Biochemist: The target is a hydrogenase maturation protease from Methanosarcinaceae: MVSQKTIRIMGCGNLWMGDDGVGIHTVEKLTAMKDKLEGGIPVSDPFFSDFPELSLDSLFYLKEVDILDAGVSGLDMLCFLEGFDKIIIIDALKSDQNLGAILRIKGEDLLDGEGVGKMMSSHDVSVPTVLGIAREVQGLPEIVVYGVEIQKHPDEVNLTTDMSPEVEAAIDRLIPLVLDEIRKDLTD

The starting design is a 67-residue minibinder: DRKDRIEARFRQIGSPDAALQALFLVHPAFRDDPEFIERLLAIYREALPGTDFVIDEDGNRPVRRAQ

Co-folded model of the target and the binder:
């Protein structure tokens, strides 16, 4: 029997802090897509027409992966890595890119690269710091981060689930990229 | 070296709660090297004045002493 790669897509961020919720919104949408496919909704359904760059055969593989809303887990995120060969993290980040830009960052580049950007979280512990320690203590699965460039968080007084139009639009471009990565992972 | 790489990551932590959680992660793997554990504790005493991590009364795990 040939082992199939086990993959988790993990959304990180704070749903109530504007653009910092982009990872959560993305995995909510991916979960809705997966639920429709498992319920027998055909790929021709108008729900999937919102993703014009989407390869429809990539949707077939969405049922084979795990999707997690990790929220603002901090070091607790290490429990979410267990049992998987590959983790795809979706999160907000700040770098030198334009608002809504999408960056795909390999885990080794995130951990060992300088100036890659700062992943955003409402906790004080950054994802790269957590992963860097875990790598030395217990090892890591394959890690890939899809980061969406954001501007800044709203303050705690003005909580919102609304995102910048540029960040919201980035989700529609991001989903096909993630699905194409899953397809490649599961057909290799 | 592995210990040096862990130490470098510890210097990047800017929160006492995060530091304690990171110590919980590292301590079981290195409890037989108290000099290394003390080096990590020293980093946070220098970087986060007013924060005090100690090994508990039984010598088994790091804990944060209440302010």
């Amino acid at each position: 029997m040939v082992s199939q790669k086990t993959i988790r897509i993990m959304g990180c961020g704070n749903l109530w802090m504007g653009d910092d919720g982009v990872g959560i919104h993305t995995v909510e949408k991916l979960t809705a897509m997966k639920d429709k496919l498992e319920g027998g909704i055909p790929v021709s359904d108008p729900f999937f027409s919102d993703f014009p760059e989407l390869s429809l055969d990539s949707l077939f593989y969405l049922k084979e992966v795990d999707i997690l809303d990790a929220g603002v887990s901090g070091l607790d995120m290490l429990c979410f890595l267990e049992g998987f060969d590959k983790i795809i993290i979706i999160d907000a980040l700040k770098s030198d890119q334009n608002l809504g830009a999408i960056l795909r960052i390999k885990g080794e580049d995130l951990l060992d690269g300088e100036g890659v950007g700062k992943m955003m979280s409402s906790h004080d512990v950054s994802v790269p710091t957590v992963l860097g320690i875990a790598r030395e203590v217990q090892g890591l699965p394959e890690i890939v981060v899809y980061g969406v460039e954001i501007q800044k968080h709203p303050d705690e007084v003005n909580l919102t689930t609304d995102m910048s139009p540029e960040v919201e639009a980035a989700i529609d471009r991001l989903i096909p990229l993630v699905l194409d990565e899953i397809r490649k992972d599961l057909t290799d | 070296d592995r210990k040096d790489r862990i130490e470098a990551r510890f210097r990047q932590i800017g929160s006492p709660d995060a530091a304690l959680q990171a110590l919980f992660l590292v301590h079981p793997a290195f409890r037989d090297d108290p000099e290394f554990i003390e080096r990590l504790l020293a980093i946070y005493r220098e970087a986060l004045p007013g924060t005090d991590f100690v090994i508990d009364e039984d010598g088994n795990r790091p804990v944060r002493r209440a302010q």

How does it sit?

Structural biologist: Computation supplies every structure here and every verdict on whether binding rises, falls or holds; nothing is measured. The binder's first helix lies along a target helix. Binder R2, R5 and I6 gather around target E136, R5 forming a salt bridge, while R9 and F10 cover target I133. From the second helix, binder Q21 meets target L75, and L25 meets L78, I133 and A134.

Biochemist: In the first trial, do I6→L, R9→Y, F10→L and A29→V make the binder stick better?

Structural biologist: Yes, predicted binding improves greatly, and this becomes the incumbent, the design to build on. Binder L6 adds target I133 to its E136 contact, L10 stays against I133, and V29 reaches V137, which alanine did not. Y9 keeps the arginine's hydrogen bond to the target's L111 backbone and rests against L111, T129 and G132, without putting positive charge near R135. Better nonpolar coverage may help, but no substitution can be credited alone.

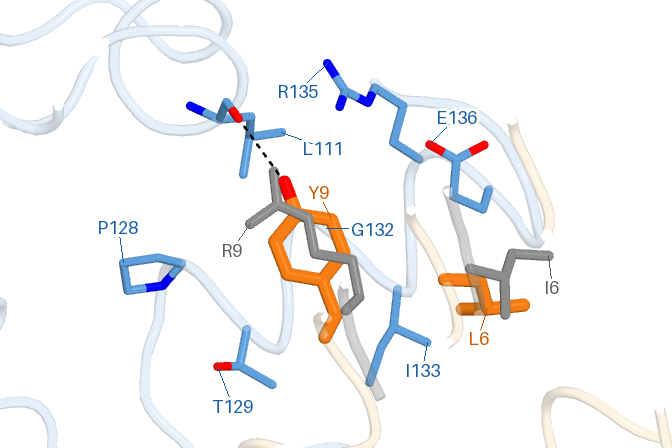
R9→Y and I6→L near target L111, I133, R135 and E136, with old side chains gray, new ones orange and target residues blue. Only one of the repeated predictions is pictured each time, with dashes for its possible hydrogen bonds; the text counts only contacts that most of the models share.

Biochemist: Does L6→F make the association less stable?

Structural biologist: Yes, it is predicted to be far less stable. Leucine fits against target I133 and E136, whereas the phenylalanine variant cannot be placed reliably. A rigid ring may be too bulky there.

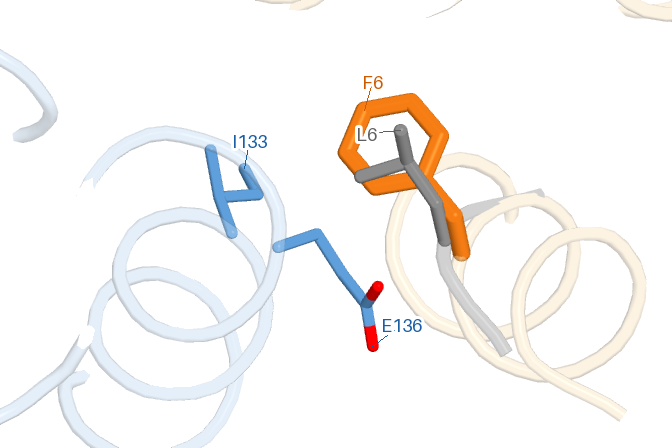
L6→F beside target I133 and E136.

Biochemist: What happens to binding with V26→L?

Structural biologist: It likely drops sharply. Either side chain only grazes target V137. Binder Y9 trades its hold on target L111 for a hydrogen bond to R135, but the contacts leave so large a loss unexplained.

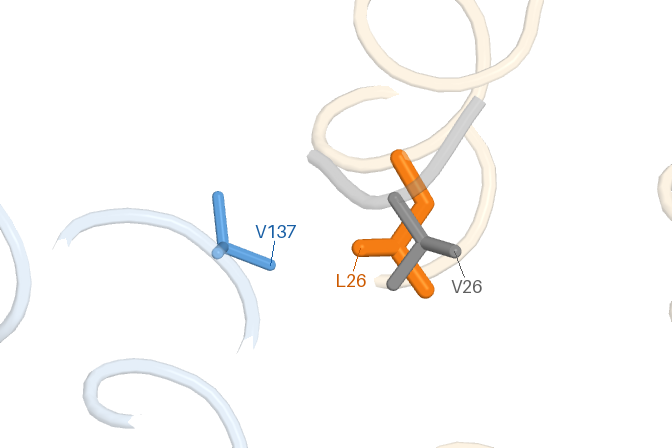
V26→L near target V137.

Biochemist: With R2→P, L6→A, I13→M and L25→Q, would the binder lose grip?

Structural biologist: Yes, its predicted grip loosens greatly, and no dependable arrangement emerges. Proline cannot supply the arginine's hydrogen bond to the target's E136 backbone, and alanine offers I133 less surface. The other substitutions alter nonpolar contacts, binder I13 with target V125 and L25 with L75. Any could contribute.

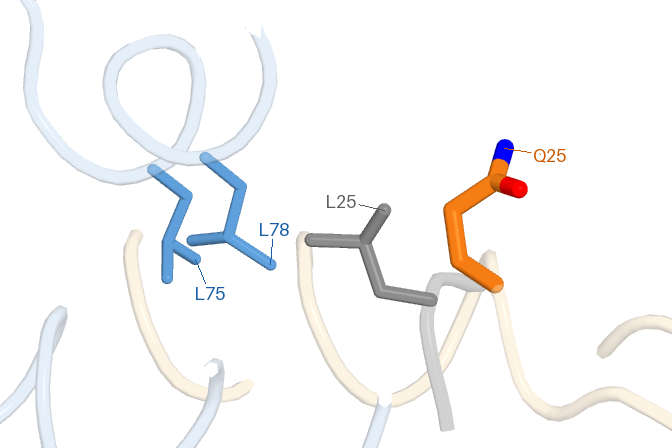
L25→Q near target L75 and L78, overlaid on the earlier design's pose.

Biochemist: Would R2→H, L6→F, Y9→T and F30→N help or hurt?

Structural biologist: Hurt, badly, by the prediction, with the docking left uncertain. Binder R2 and Y9 give way to shorter side chains that may miss the target backbone, while F30 only brushes target E136 to begin with. L6→F is damaging alone, so it could account for the whole loss.

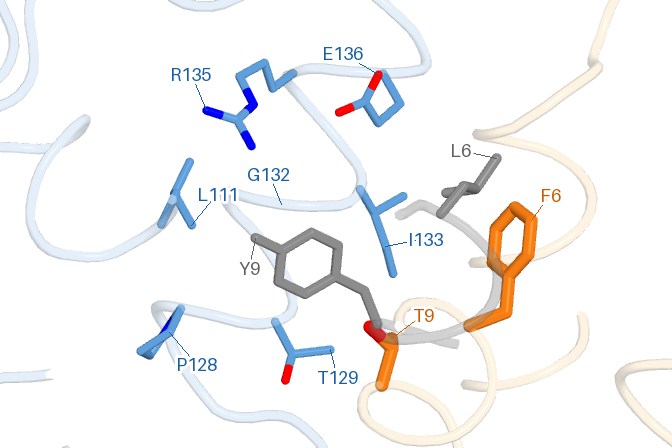
Y9→T and L6→F near target L111, I133 and E136, overlaid on the earlier design's pose.

Biochemist: Does Q21→V make it stick better?

Structural biologist: No, predicted binding is much worse, with no trustworthy placement. Binder Q21 both leans on target L75 and hydrogen-bonds to D76. Valine is shorter and has no amide, so it probably cannot serve this mixed nonpolar and acidic patch.

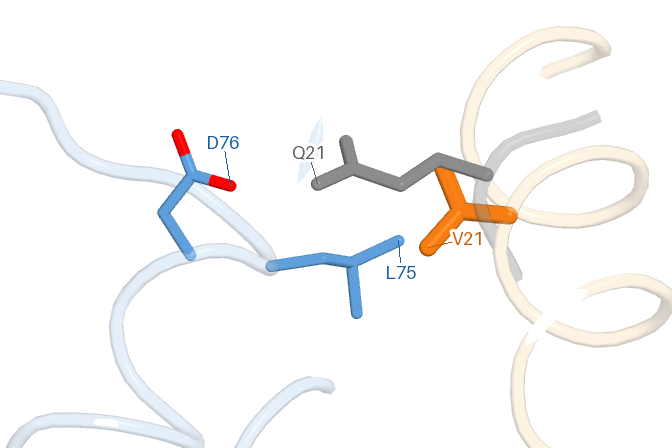
Q21→V near target L75 and D76, overlaid on the earlier design's pose.

Biochemist: Does L10→V destabilize the association?

Structural biologist: Yes, computed stability falls steeply. Leucine reaches target I133, and the shorter valine does not. Binder Y9 picks up I133 while giving up its packing against L111. In this design, that rearrangement apparently fails to compensate.

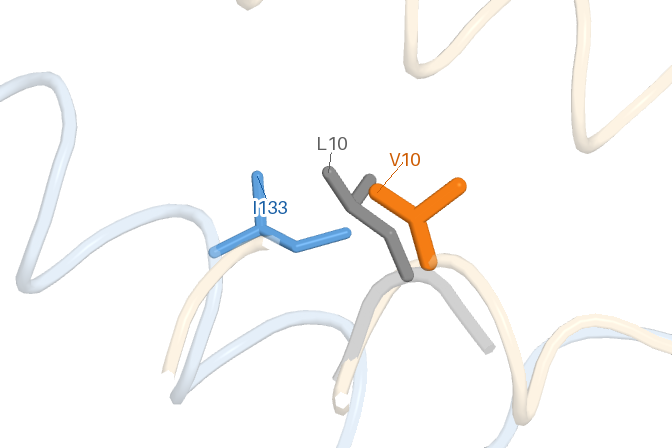
L10→V near target I133.

Biochemist: What happens with L6→W?

Structural biologist: Binding likely goes far down, and the model finds no convincing fit. As with phenylalanine, an aromatic replaces the leucine against target I133 and E136, strengthening the suspicion that space is tight.

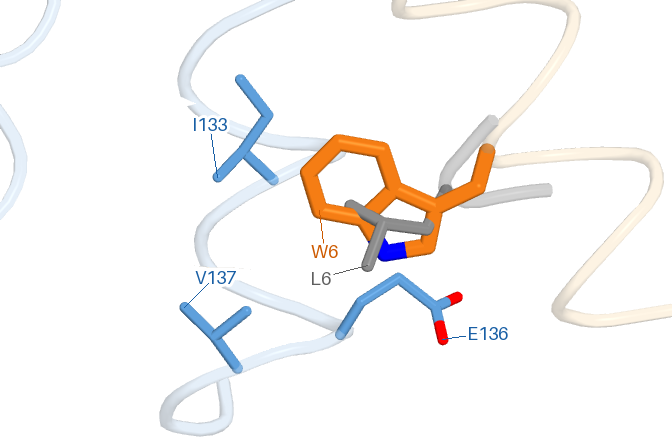
L6→W among target I133, E136 and V137.

Biochemist: Would Y9→K loosen the grip?

Structural biologist: No, the modelled grip tightens, and this is the new incumbent. Lysine keeps the contact with target G132 but gives up T129 and L111, including the backbone hydrogen bond. The contacts don't explain the gain, though they suggest that bond is dispensable.

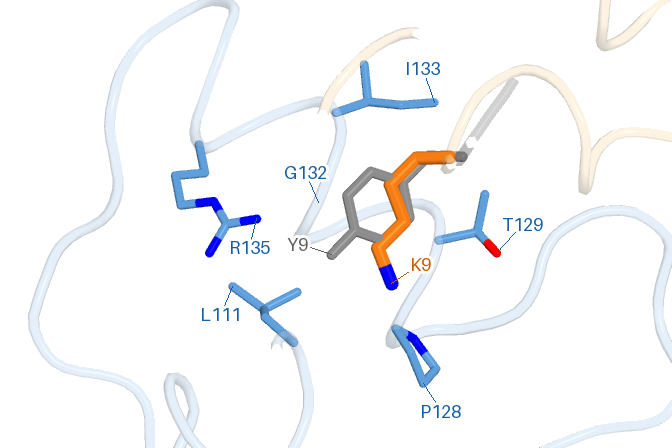
Y9→K near target L111, T129 and G132.

Biochemist: Would L41→A help or hurt?

Structural biologist: It is expected to hurt considerably. This position in the binder's third helix has no lasting contact with the target either way, yet binder L25 loses target L75. Perhaps the leucine supports the fold that presents the binding helices.

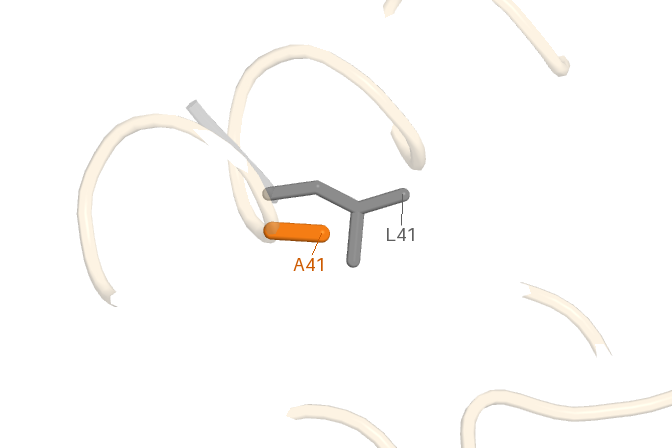
L41→A, with no target residue close enough to draw.

Biochemist: Does L48→N improve binding?

Structural biologist: No, predicted binding is far worse, and the binder's position becomes unclear. L48 lies in a binder loop and does not engage the target, so direct contacts offer no explanation. A polar replacement may unsettle the binder's own packing.

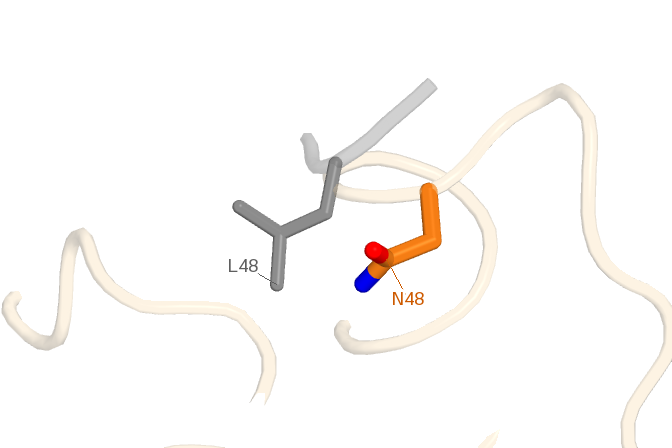
L48→N, with no target residue within drawing range.

Biochemist: Do L10→F, Q12→D, A19→G and L48→N make the association less stable?

Structural biologist: Yes, much less, according to the prediction. Binder F10 lacks the leucine's contact with target I133, and D12 merely skims T129, to which glutamine hydrogen-bonds. Binder R2 gains a salt bridge to target E136 and K9 touches T129, while R5 stops nestling against E136. Positions 19 and 48 don't engage the target, but glycine can weaken a helix, and L48→N is harmful alone. Blame cannot be apportioned.

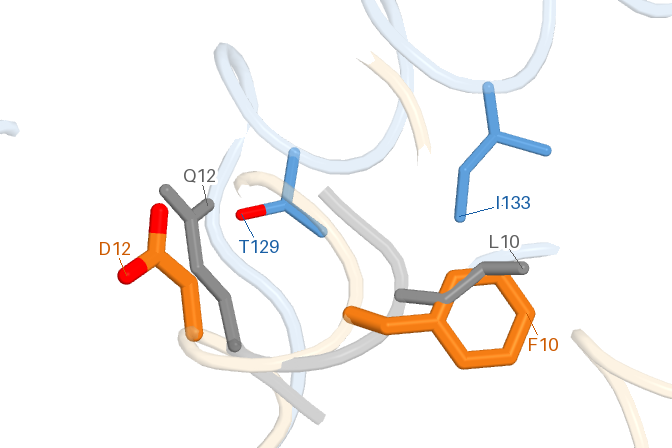
Q12→D and L10→F near target T129 and I133.

Biochemist: What happens with D1→S, K9→Y, F24→E and L25→A?

Structural biologist: Binding likely goes up, and this becomes the incumbent. Binder Y9 spans target T129, G132 and I133, where lysine meets only G132, and L6 now reaches V137. A25 gives up target L75 and just brushes L78 and V137; positions 1 and 24 have no stable contact before or after. Since lysine beats tyrosine in the earlier single substitution, the gain may come from the other changes or from the combination.

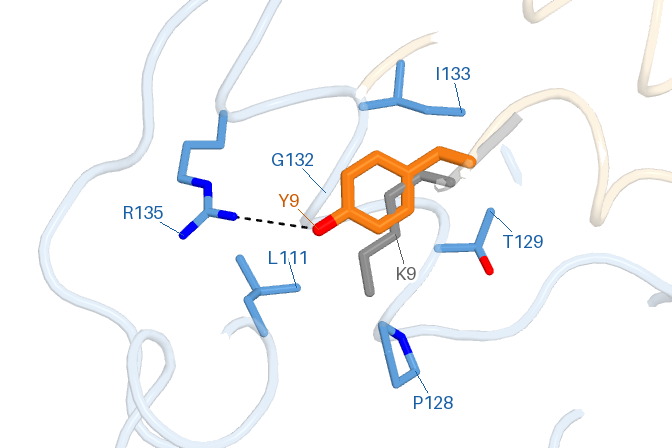
K9→Y near target T129, G132 and I133.

Biochemist: With R2→D, Y9→N, Q12→R and S15→K, would it lose grip?

Structural biologist: Yes, the predicted grip is far looser, with no reliable binding geometry. Aspartate brings negative charge toward target E136, and asparagine is much smaller than the tyrosine covering T129, G132 and I133. Binder Q12's hydrogen bond to target T129 and S15's to D124 are also at risk. These effects cannot be separated.

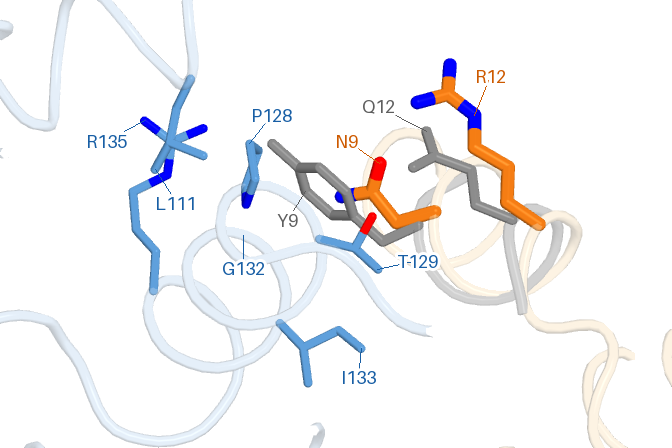
Y9→N and Q12→R near target T129, G132 and I133, overlaid on the earlier design's pose.

Biochemist: Would L10→V help or hurt this incumbent?

Structural biologist: Neither, really: predicted binding is about the same, and the incumbent stays. Valine again loses target I133, while binder I13 gains T129. Here binder Y9 already covers I133 and L6 reaches V137, which may make L10 less necessary than before.

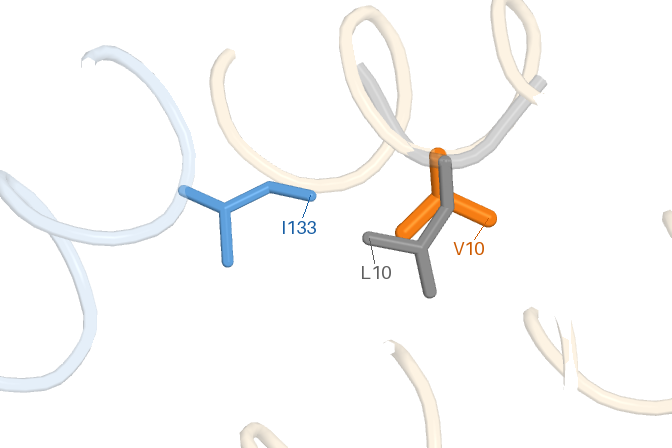
L10→V beside target I133.

Biochemist: Which design comes out best overall?

Structural biologist: The one carrying D1→S, I6→L, R9→Y, F10→L, F24→E, L25→A and A29→V. It has a confidently modelled interface and is predicted to bind far better than the start.

Its sequence is: SRKDRLEAYLRQIGSPDAALQALEAVHPVFRDDPEFIERLLAIYREALPGTDFVIDEDGNRPVRRAQ

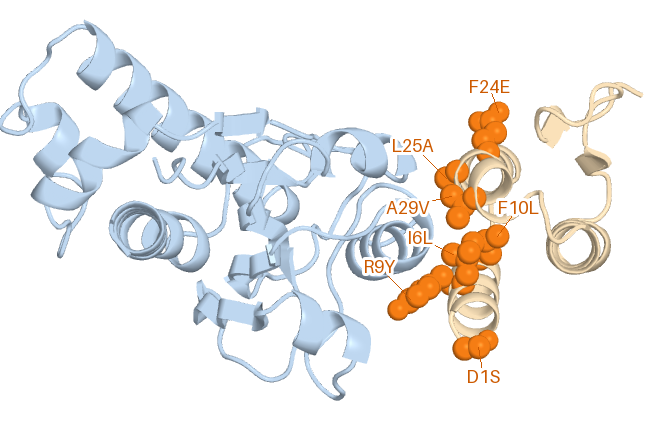
The final complex, with the target pale blue, the binder pale orange and side chains that differ from the start as orange spheres.

Biochemist: So what does this target want from a binder?

Structural biologist: The predictions favor moderately sized aliphatic side chains around target I133 and V137: leucine at binder positions 6 and 10, and valine at 29. Valine at 10 is tolerated in only one of two backgrounds. Position 9 accommodates tyrosine or lysine over target G132, the preference perhaps depending on the surrounding sequence.

Around that center, the best design has binder R2 and R5 at target E136, I13 against V125, and hydrogen bonds from Q12 to T129, S15 to D124 and Q21 to D76. Of these, only Q21 is tested alone, and its long, polar side chain is favored over valine.

The predictions argue against aromatics at binder position 6, leucine at 26, alanine at 41 and asparagine at 48. Those last positions hardly meet the target, if at all, so residues that may hold the binder in shape deserve as much care as the interface.